The target was a STAS domain-containing protein from Roseateles.

Target sequence: MAETNAELFSLTMGPEMTISQAADIHGLLLETVGRLNGGLSLDLSAVSDFDSTGIQLLLATHKTMQERAAEFRLHEPSKVVLSALQCYGLDANLQSLGQASASED

Starting nanobody (VHH), numbered sequentially along the chain: EVQLVESGGGLVQPGRSLTLSCAASGFTTSDYWMGWYRQAPGKQRELVAAIIGQYTLYADSVKGRFTISRDNAKNSIYLQMNSLRPEDTALYYCAAEAPGDFENMYWGQGTQVTVSS

In silico complex, binder last:
Amino acid sequence: MAETNAELFSLTMGPEMTISQAADIHGLLLETVGRLNGGLSLDLSAVSDFDSTGIQLLLATHKTMQERAAEFRLHEPSKVVLSALQCYGLDANLQSLGQASASED
Amino acid sequence: EVQLVESGGGLVQPGRSLTLSCAASGFTTSDYWMGWYRQAPGKQRELVAAIIGQYTLYADSVKGRFTISRDNAKNSIYLQMNSLRPEDTALYYCAAEAPGDFENMYWGQGTQVTVSS
């Protein structure tokens, strides 16, 4: 099976990634991942409200993209997203994805 | 019955713009994952841009040049294509999928875009 990472697709998130938006965002991410033939970059620059539900959504998406052997990036995480990652002790895993996206050099 | 009708394709020189239109009937576009796909000769069909609800998705090769939009009053989606390049030459298709149903894909017949000097 030929794995392709030829095309990266950008999805803009926000402004909220919280428990009140969980079902809608989960559905969006499932639809997006299921229809892509390539990698996914989440633009988190406009996210102004973010909680542990947001963390769970990012982790679930990361796991799905890993299972597909497809690239997954967090592009320009906002301050609130970065603070949440650090607060919940997940900065090593998701921050490296965010660092890769932010420093893409 | 579900129908998607594309229009707006043509022959243009590099650097010019085109707007593609997709008029939908038989369903409400706001309820569907809708997108523009393209297929160049000898290549597989590839996703270009998609819209679901208020969210938009773009292939990196077109991000910043192409804009997808929806007009609910006309039950239509559009693809504004700016700064066209020869590699954008393809047959462009409008497509729609019901949420959560990857097997039920509706396609238009396509509109040709040719970018050539």
């Amino acid at each position: 099976m030929a794995e392709t990472n030829a095309e990266l697709f950008s999805l803009t998130m926000g402004p909220e990634m919280t428990i009140s938006q969980a079902a809608d965002i989960h559905g969006l991410l499932l639809e997006t991942v299921g229809r892509l033939n390539g990698g996914l970059s989440l633009d988190l620059s406009a996210v102004s409200d973010f909680d542990s539900t947001g963390i769970q959504l990012l982790l679930a998406t990361h796991k799905t993209m890993q299972e597909r052997a497809a690239e997954f990036r967090l592009h320009e995480p906002s301050k609130v997203v970065l603070s949440a990652l650090q607060c919940y002790g997940l900065d090593a895993n998701l921050q490296s994805l965010g660092q890769a996206s932010a420093s893409e050099d | 019955e579900v129908q998607l009708v594309e229009s707006g394709g043509g022959l243009v020189q590099p650097g010019r713009s085109l707007t593609l239109s997709c008029a939908a009937s038989g369903f409400t576009t706001s309820d569907y994952w809708m997108g523009w796909y393209r297929q160049a000769p000898g290549k597989q069909r590839e996703l270009v841009a998609a819209i679901i609800g208020q969210y938009t998705l773009y292939a990196d090769s077109v991000k910043g040049r192409f804009t997808i939009s929806r007009d609910n009053a006309k039950n239509s989606i559009y693809l504004q294509m700016n700064s066209l390049r020869p590699e954008d030459t393809a047959l462009y298709y409008c497509a729609a999928e019901a949420p959560g149903d990857f097997e039920n894909m509706y396609w238009g017949q396509g509109t040709q875009v040719t970018v050539s000097s």

All structures and effects described here were predicted by a structural model and have not been verified by measurement.

Trial 1 introduced L57I in CDR2 and F102G in CDR3, and the pair was predicted to be advantageous. Isoleucine lay against target F9, L11 and T32, as leucine had. Glycine gave up the phenyl ring's contacts with target E31, G34 and R35. Binder T56 gained a backbone hydrogen bond with target T12, while binder D60 and G100 lost their bonds to target S10 and E31. Isoleucine's branched shape may have suited this largely hydrophobic patch, though neither mutation was isolated. The variant became the current lead.

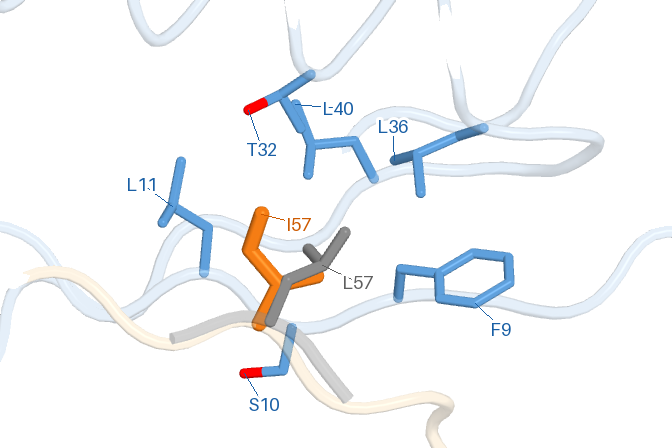
L57I beside target F9, L11 and T32, with the old side chain gray, the new one orange and target residues blue. The close-ups each come from a single predicted structure, whose polar contacts are dashed; the discussion ignores those that don't recur across predictions.

In trial 2, I57L with Y58L was predicted to be damaging, and the current lead was kept. Leucine 57 still touched target F9, L11 and T32 and also reached L36, and leucine 58 preserved the backbone pairing with target S10. Binder I52 gained contact with target L28, but binder W33 lost target T32. These small shifts did not clearly explain the decline.

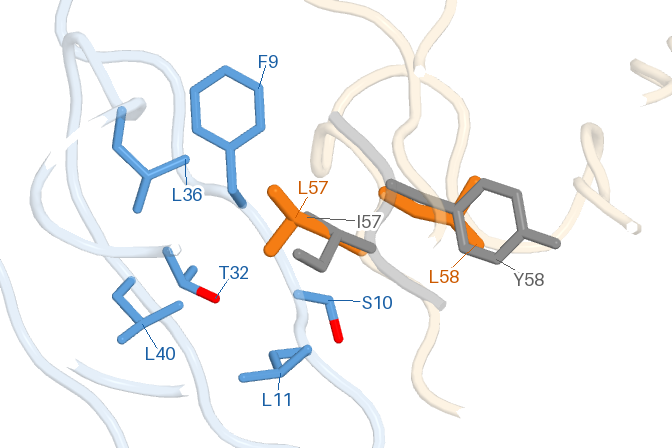
I57L and Y58L with target F9, S10, L11, T32 and L36.

Trial 3 combined I57T and P99N, which were predicted to be severely damaging and were dropped. The model could no longer place the nanobody reliably. Binder P99 had made no lasting contact, whereas I57 had covered target F9, L11 and T32. A smaller, polar threonine probably suited that patch poorly, although losing proline could also have loosened CDR3.

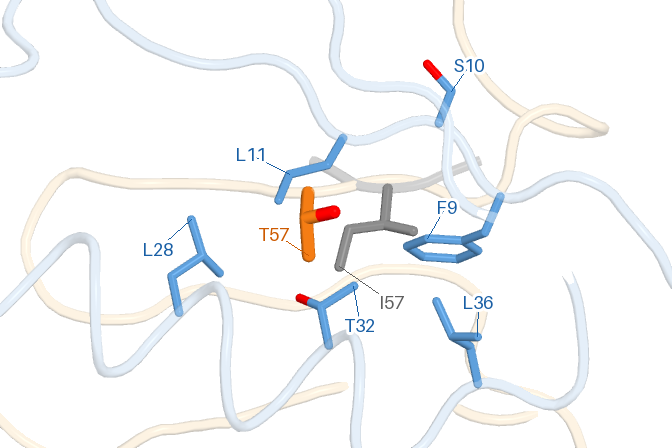
I57T near target F9, L11 and T32.

T56Y and E97Q, in trial 4, were predicted to be strongly damaging, leaving the current lead unchanged. Binder T56 had shared a backbone hydrogen bond with target T12, but tyrosine only grazed target S10, L11 and T12. Glutamine 97 stayed against target R35, with a neutral hydrogen bond in place of the salt bridge. Either loss may have outweighed the bond that binder G100 regained to target E31.

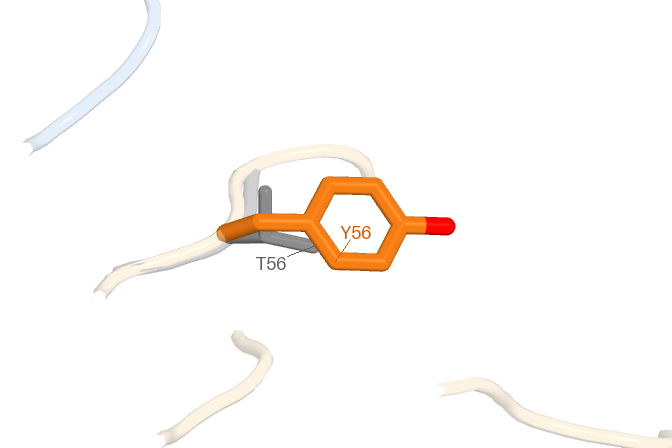
T56Y, with no target residue near enough to be drawn.

Trial 5 paired G53R with G100P and was predicted to be advantageous. Neither glycine had held a steady contact. Arginine 53 brushed target D24 and L28, while proline 100 did not engage the target. A positive charge near the acidic D24 may have helped, as might stiffer loops after the removal of glycines, but such light contacts left the cause uncertain. Both mutations passed into the current lead.

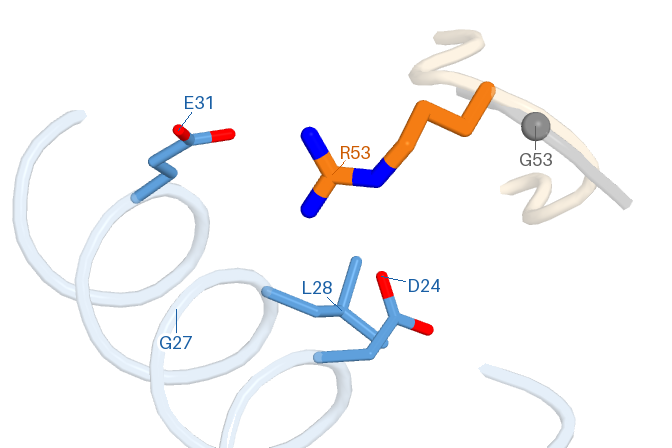
G53R alongside target D24, G27, L28 and E31.

The mutations of trial 6, Q54K and P100G, were predicted to be tolerated, with essentially no change. Neither position touched the target consistently, before or after. Proline 100 thus looked dispensable, which pointed to R53 as the likelier source of the previous gain. The current lead stayed as it was.

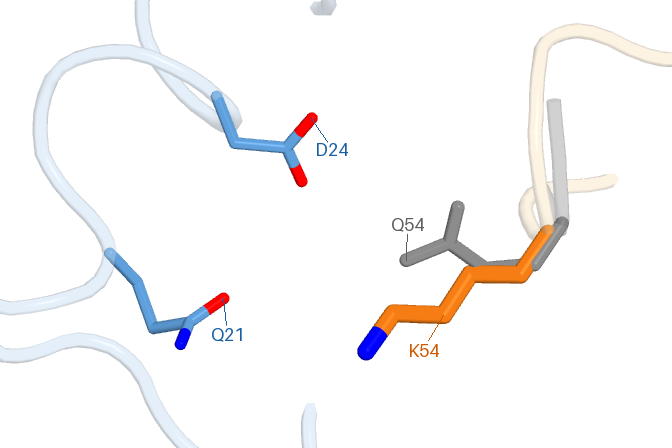
Q54K with target Q21 and D24.

For trial 7, W33F in CDR1 was combined with M105K in CDR3, and the result was predicted to be damaging. Tryptophan had rested on target T32 and R35, and the smaller phenylalanine held neither. Lysine replaced an unengaged methionine and put a positive charge near target R35. Lost packing and charge repulsion were both plausible causes, and neither mutation was kept.

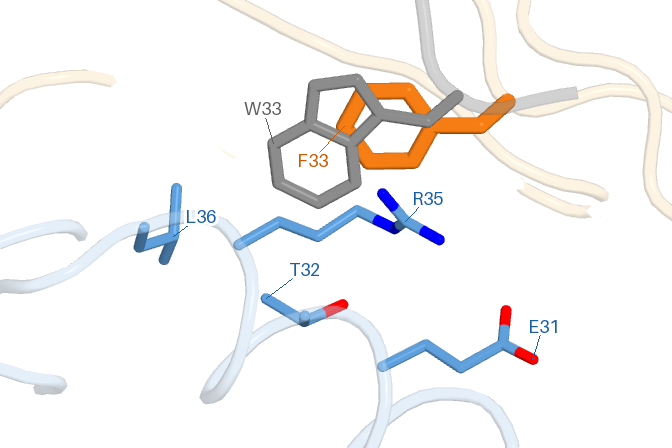
W33F beside target E31, T32, R35 and L36.

Trial 8 tested W33F with E97Q, a combination also predicted to be damaging and set aside. Phenylalanine reached target R35 this time but still missed T32, and glutamine again reduced the salt bridge with R35 to a hydrogen bond. Binder I52 picked up target L28. This part of the target helix appeared to prefer a large ring accompanied by a negative charge.

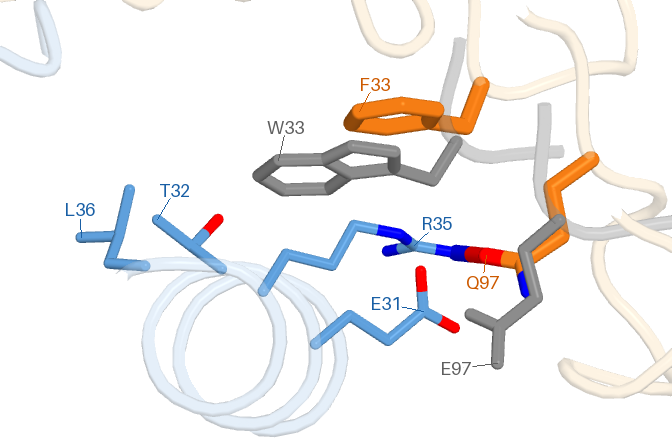
W33F and E97Q with target E31, T32, R35 and L36.

In trial 9, W33F and R53G were predicted to be severely damaging, so the current lead stood. No dependable bound arrangement emerged. The variant removed both the indole that lay on target T32 and R35 and the arginine near target D24 and L28. Since the other W33F variants had suffered less, R53 may have mattered more than its light contacts implied.

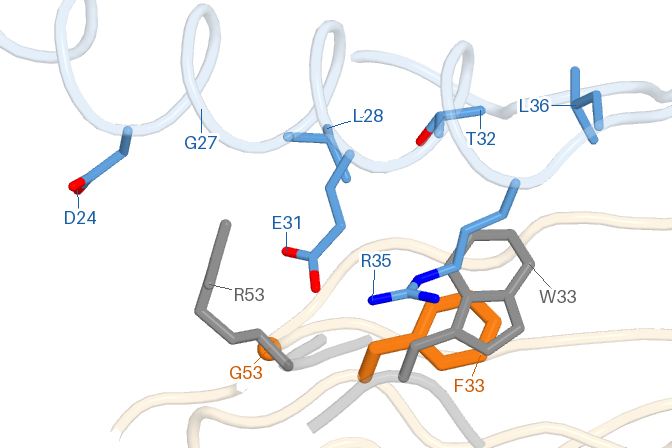
W33F and R53G with target D24, L28, T32 and R35.

Trial 10 brought in W33E and I57H, which were predicted to be highly damaging and were discarded. The binding geometry became too uncertain to assign contacts. Glutamate might in principle have paired with target R35, but it lacked tryptophan's broad surface, and histidine put a polar ring where isoleucine had met target F9, L11 and T32. Weakening both packing sites together probably accounted for the result.

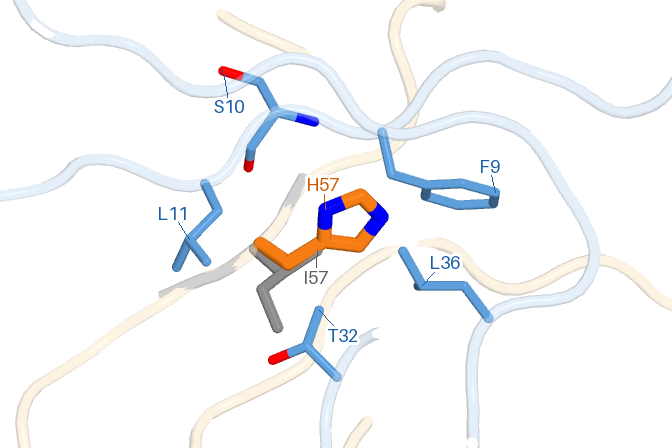
I57H, with the variant laid onto the earlier design's pose, near target F9, L11 and T32.

R53S and Y55N followed in trial 11 and were predicted to be strongly damaging. Binder Y55 had leaned on target L28, with R53 skimming D24 and L28, and the variant had no well-defined position on the target. Two short polar side chains were probably unable to cover the leucine or reach the aspartate. The current lead was retained.

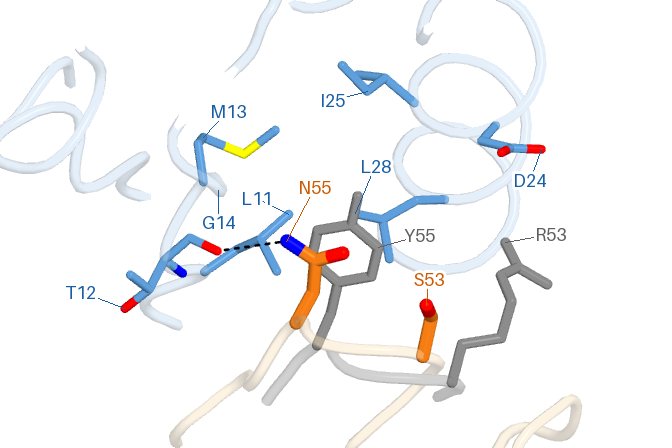
Y55N and R53S with target L11, D24, I25 and L28.

Trial 12, carrying R53M and I57V, was predicted to be damaging and was not taken forward. Methionine kept a glancing contact with target D24, though without a complementary charge, and no longer reached L28. Valine, one carbon smaller than isoleucine, held target F9 and L11 but lost T32. New packing of binder M105 on target R35 apparently did not make up for these losses.

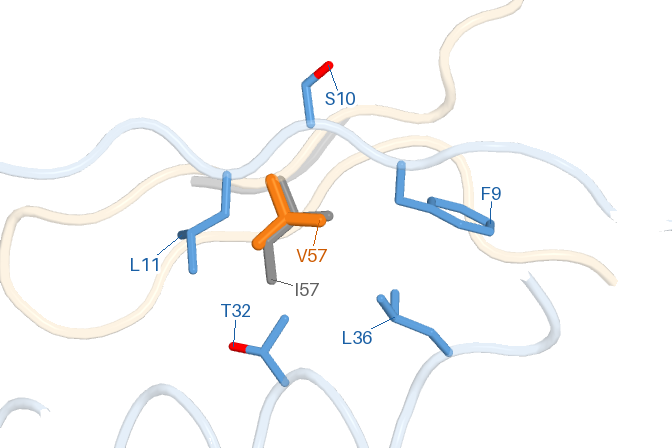
I57V beside target F9, L11 and T32.

In trial 13, Y55L with T56Y was predicted to be severely damaging, and the current lead remained. Binder Y55 had lain against target L28, and T56 had lightly touched target S10, L11 and T12, but the variant could not be placed with confidence. Both variants containing T56Y had fared very poorly, suggesting that a bulky ring was unwelcome beside the target strand. The loss of the aromatic ring at 55 could also have contributed.

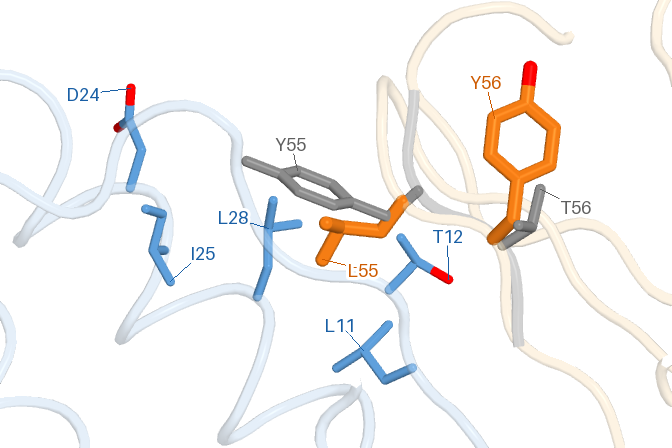
Y55L and T56Y with target L11, T12, D24 and L28.

Trial 14 joined I57T to the neighbouring A59S, and the pair was predicted to be highly damaging. Threonine kept only target L11, letting go of F9 and T32. Serine stayed on target F9 and traded alanine's packing against E7 for a hydrogen bond, while the backbones of binder D60 and S61 lost their bonds to E7. Binder W33 shifted from target T32 to E31, and binder I52 and R53 settled against target L28 and D24. The added hydroxyls seemed to have loosened the hold on the target strand, and both mutations were dropped.

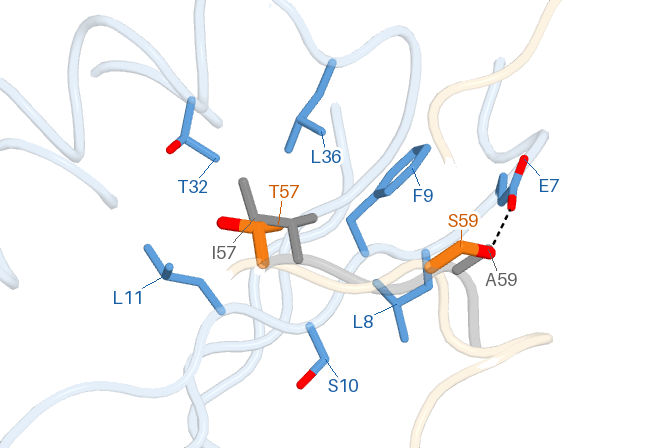
I57T and A59S with target E7, F9, L11 and T32.

P100G and G102F, in trial 15, were predicted to be advantageous. Neither position had been in steady contact, but glycine 100 now made a backbone hydrogen bond to target E31, and phenylalanine 102 lay across target E31, G34 and R35. The backbones of binder A98 and D101 also bonded to R35, and binder I52 met E31. Because target G34 has no side chain, it probably left a shallow seat for the ring, helping CDR3 settle along the helix. This also suggested that trial 1 had gained despite F102G. The variant became the current lead.

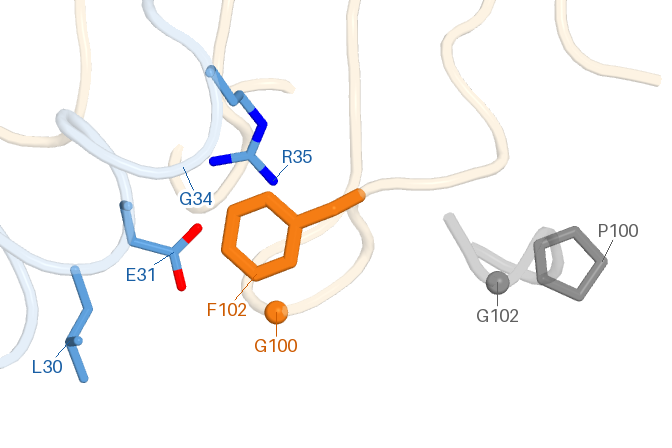
G102F and P100G, with the old binder laid onto the new pose, beside target L30, E31, G34 and R35.

Trial 16 made the mutations Q54Y and M105D, which were predicted to be tolerated but brought no real change. Glutamine had only brushed target D24, and methionine target R35, and neither replacement held a contact. Aspartate formed no salt bridge with R35, so an opposite charge in the vicinity was apparently not enough. The current lead was kept.

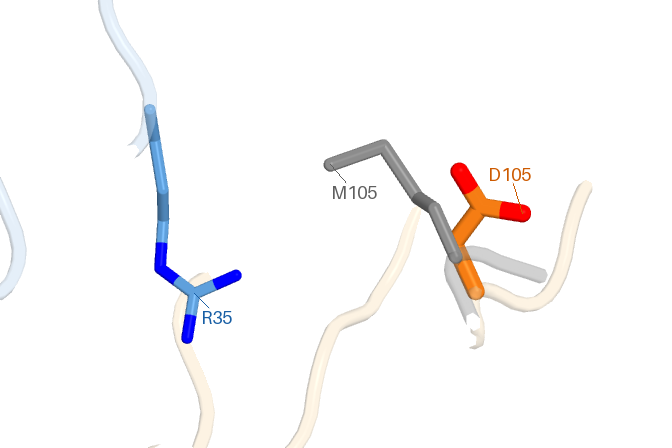
M105D with target R35.

In trial 17, W33H and Y58L were predicted to be strongly damaging and were not adopted. Histidine gave up tryptophan's contacts with target T32 and R35, instead touching and hydrogen bonding to E31. Binder A98 and D101 lost their backbone bonds to R35, binder I52 moved from target E31 to L28, and binder E97 came near the like-charged E31. Leucine 58 kept the backbone pairing with target S10, which made histidine the more visible suspect, although both variants containing Y58L had fallen behind.

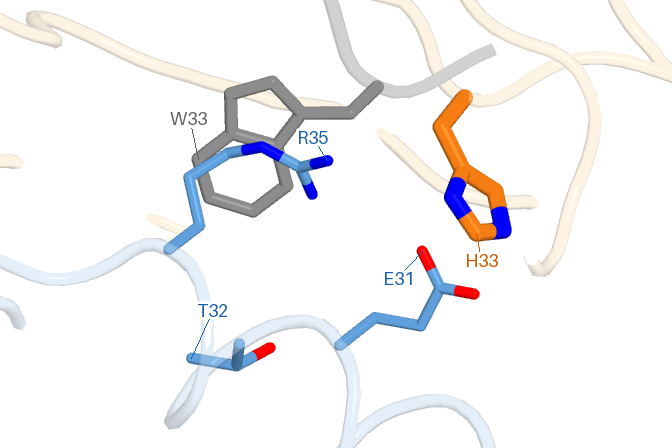
W33H beside target E31, T32 and R35.

The best design overall came from trial 15. It differed from the start only by L57I and G53R, which together were predicted to be strongly advantageous, and its interface was modelled with confidence.

Final sequence: EVQLVESGGGLVQPGRSLTLSCAASGFTTSDYWMGWYRQAPGKQRELVAAIIRQYTIYADSVKGRFTISRDNAKNSIYLQMNSLRPEDTALYYCAAEAPGDFENMYWGQGTQVTVSS

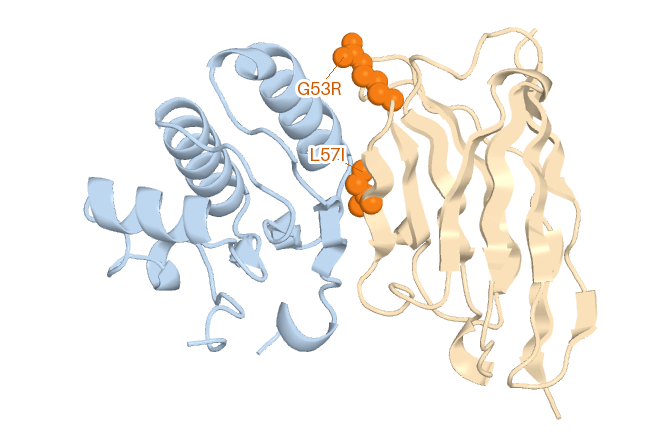
The whole final complex, with the target pale blue, the binder pale orange and the side chains from L57I and G53R as orange spheres.

Along the target strand, the predictions favored a hydrophobic isoleucine at binder position 57, spanning target F9, L11 and the helix residue T32, with binder L47 and A59 also against F9. Backbone bonds from binder Y58, D60 and S61 held target S10, L8 and E7, and binder K63 formed a salt bridge with target D43.

Along the helix, they favored large rings and complementary charges. Binder W33 covered target T32 and R35, binder F102 lay over target G34, and binder Y55 rested on target L28 while hydrogen bonding to D24. Binder R53 and E97 made salt bridges with target D24 and R35, respectively, and the CDR3 backbone bonded to target E31 and R35.

Since mutations came in pairs, preferences at single positions remained inferences. Binder position 54 appeared permissive. The predictions argued against smaller residues at 33 or 55, polar or shorter ones at 57, tyrosine at 56, leucine at 58, serine at 59, loss of charge at 53 or 97, and a positive charge at 105 near target R35.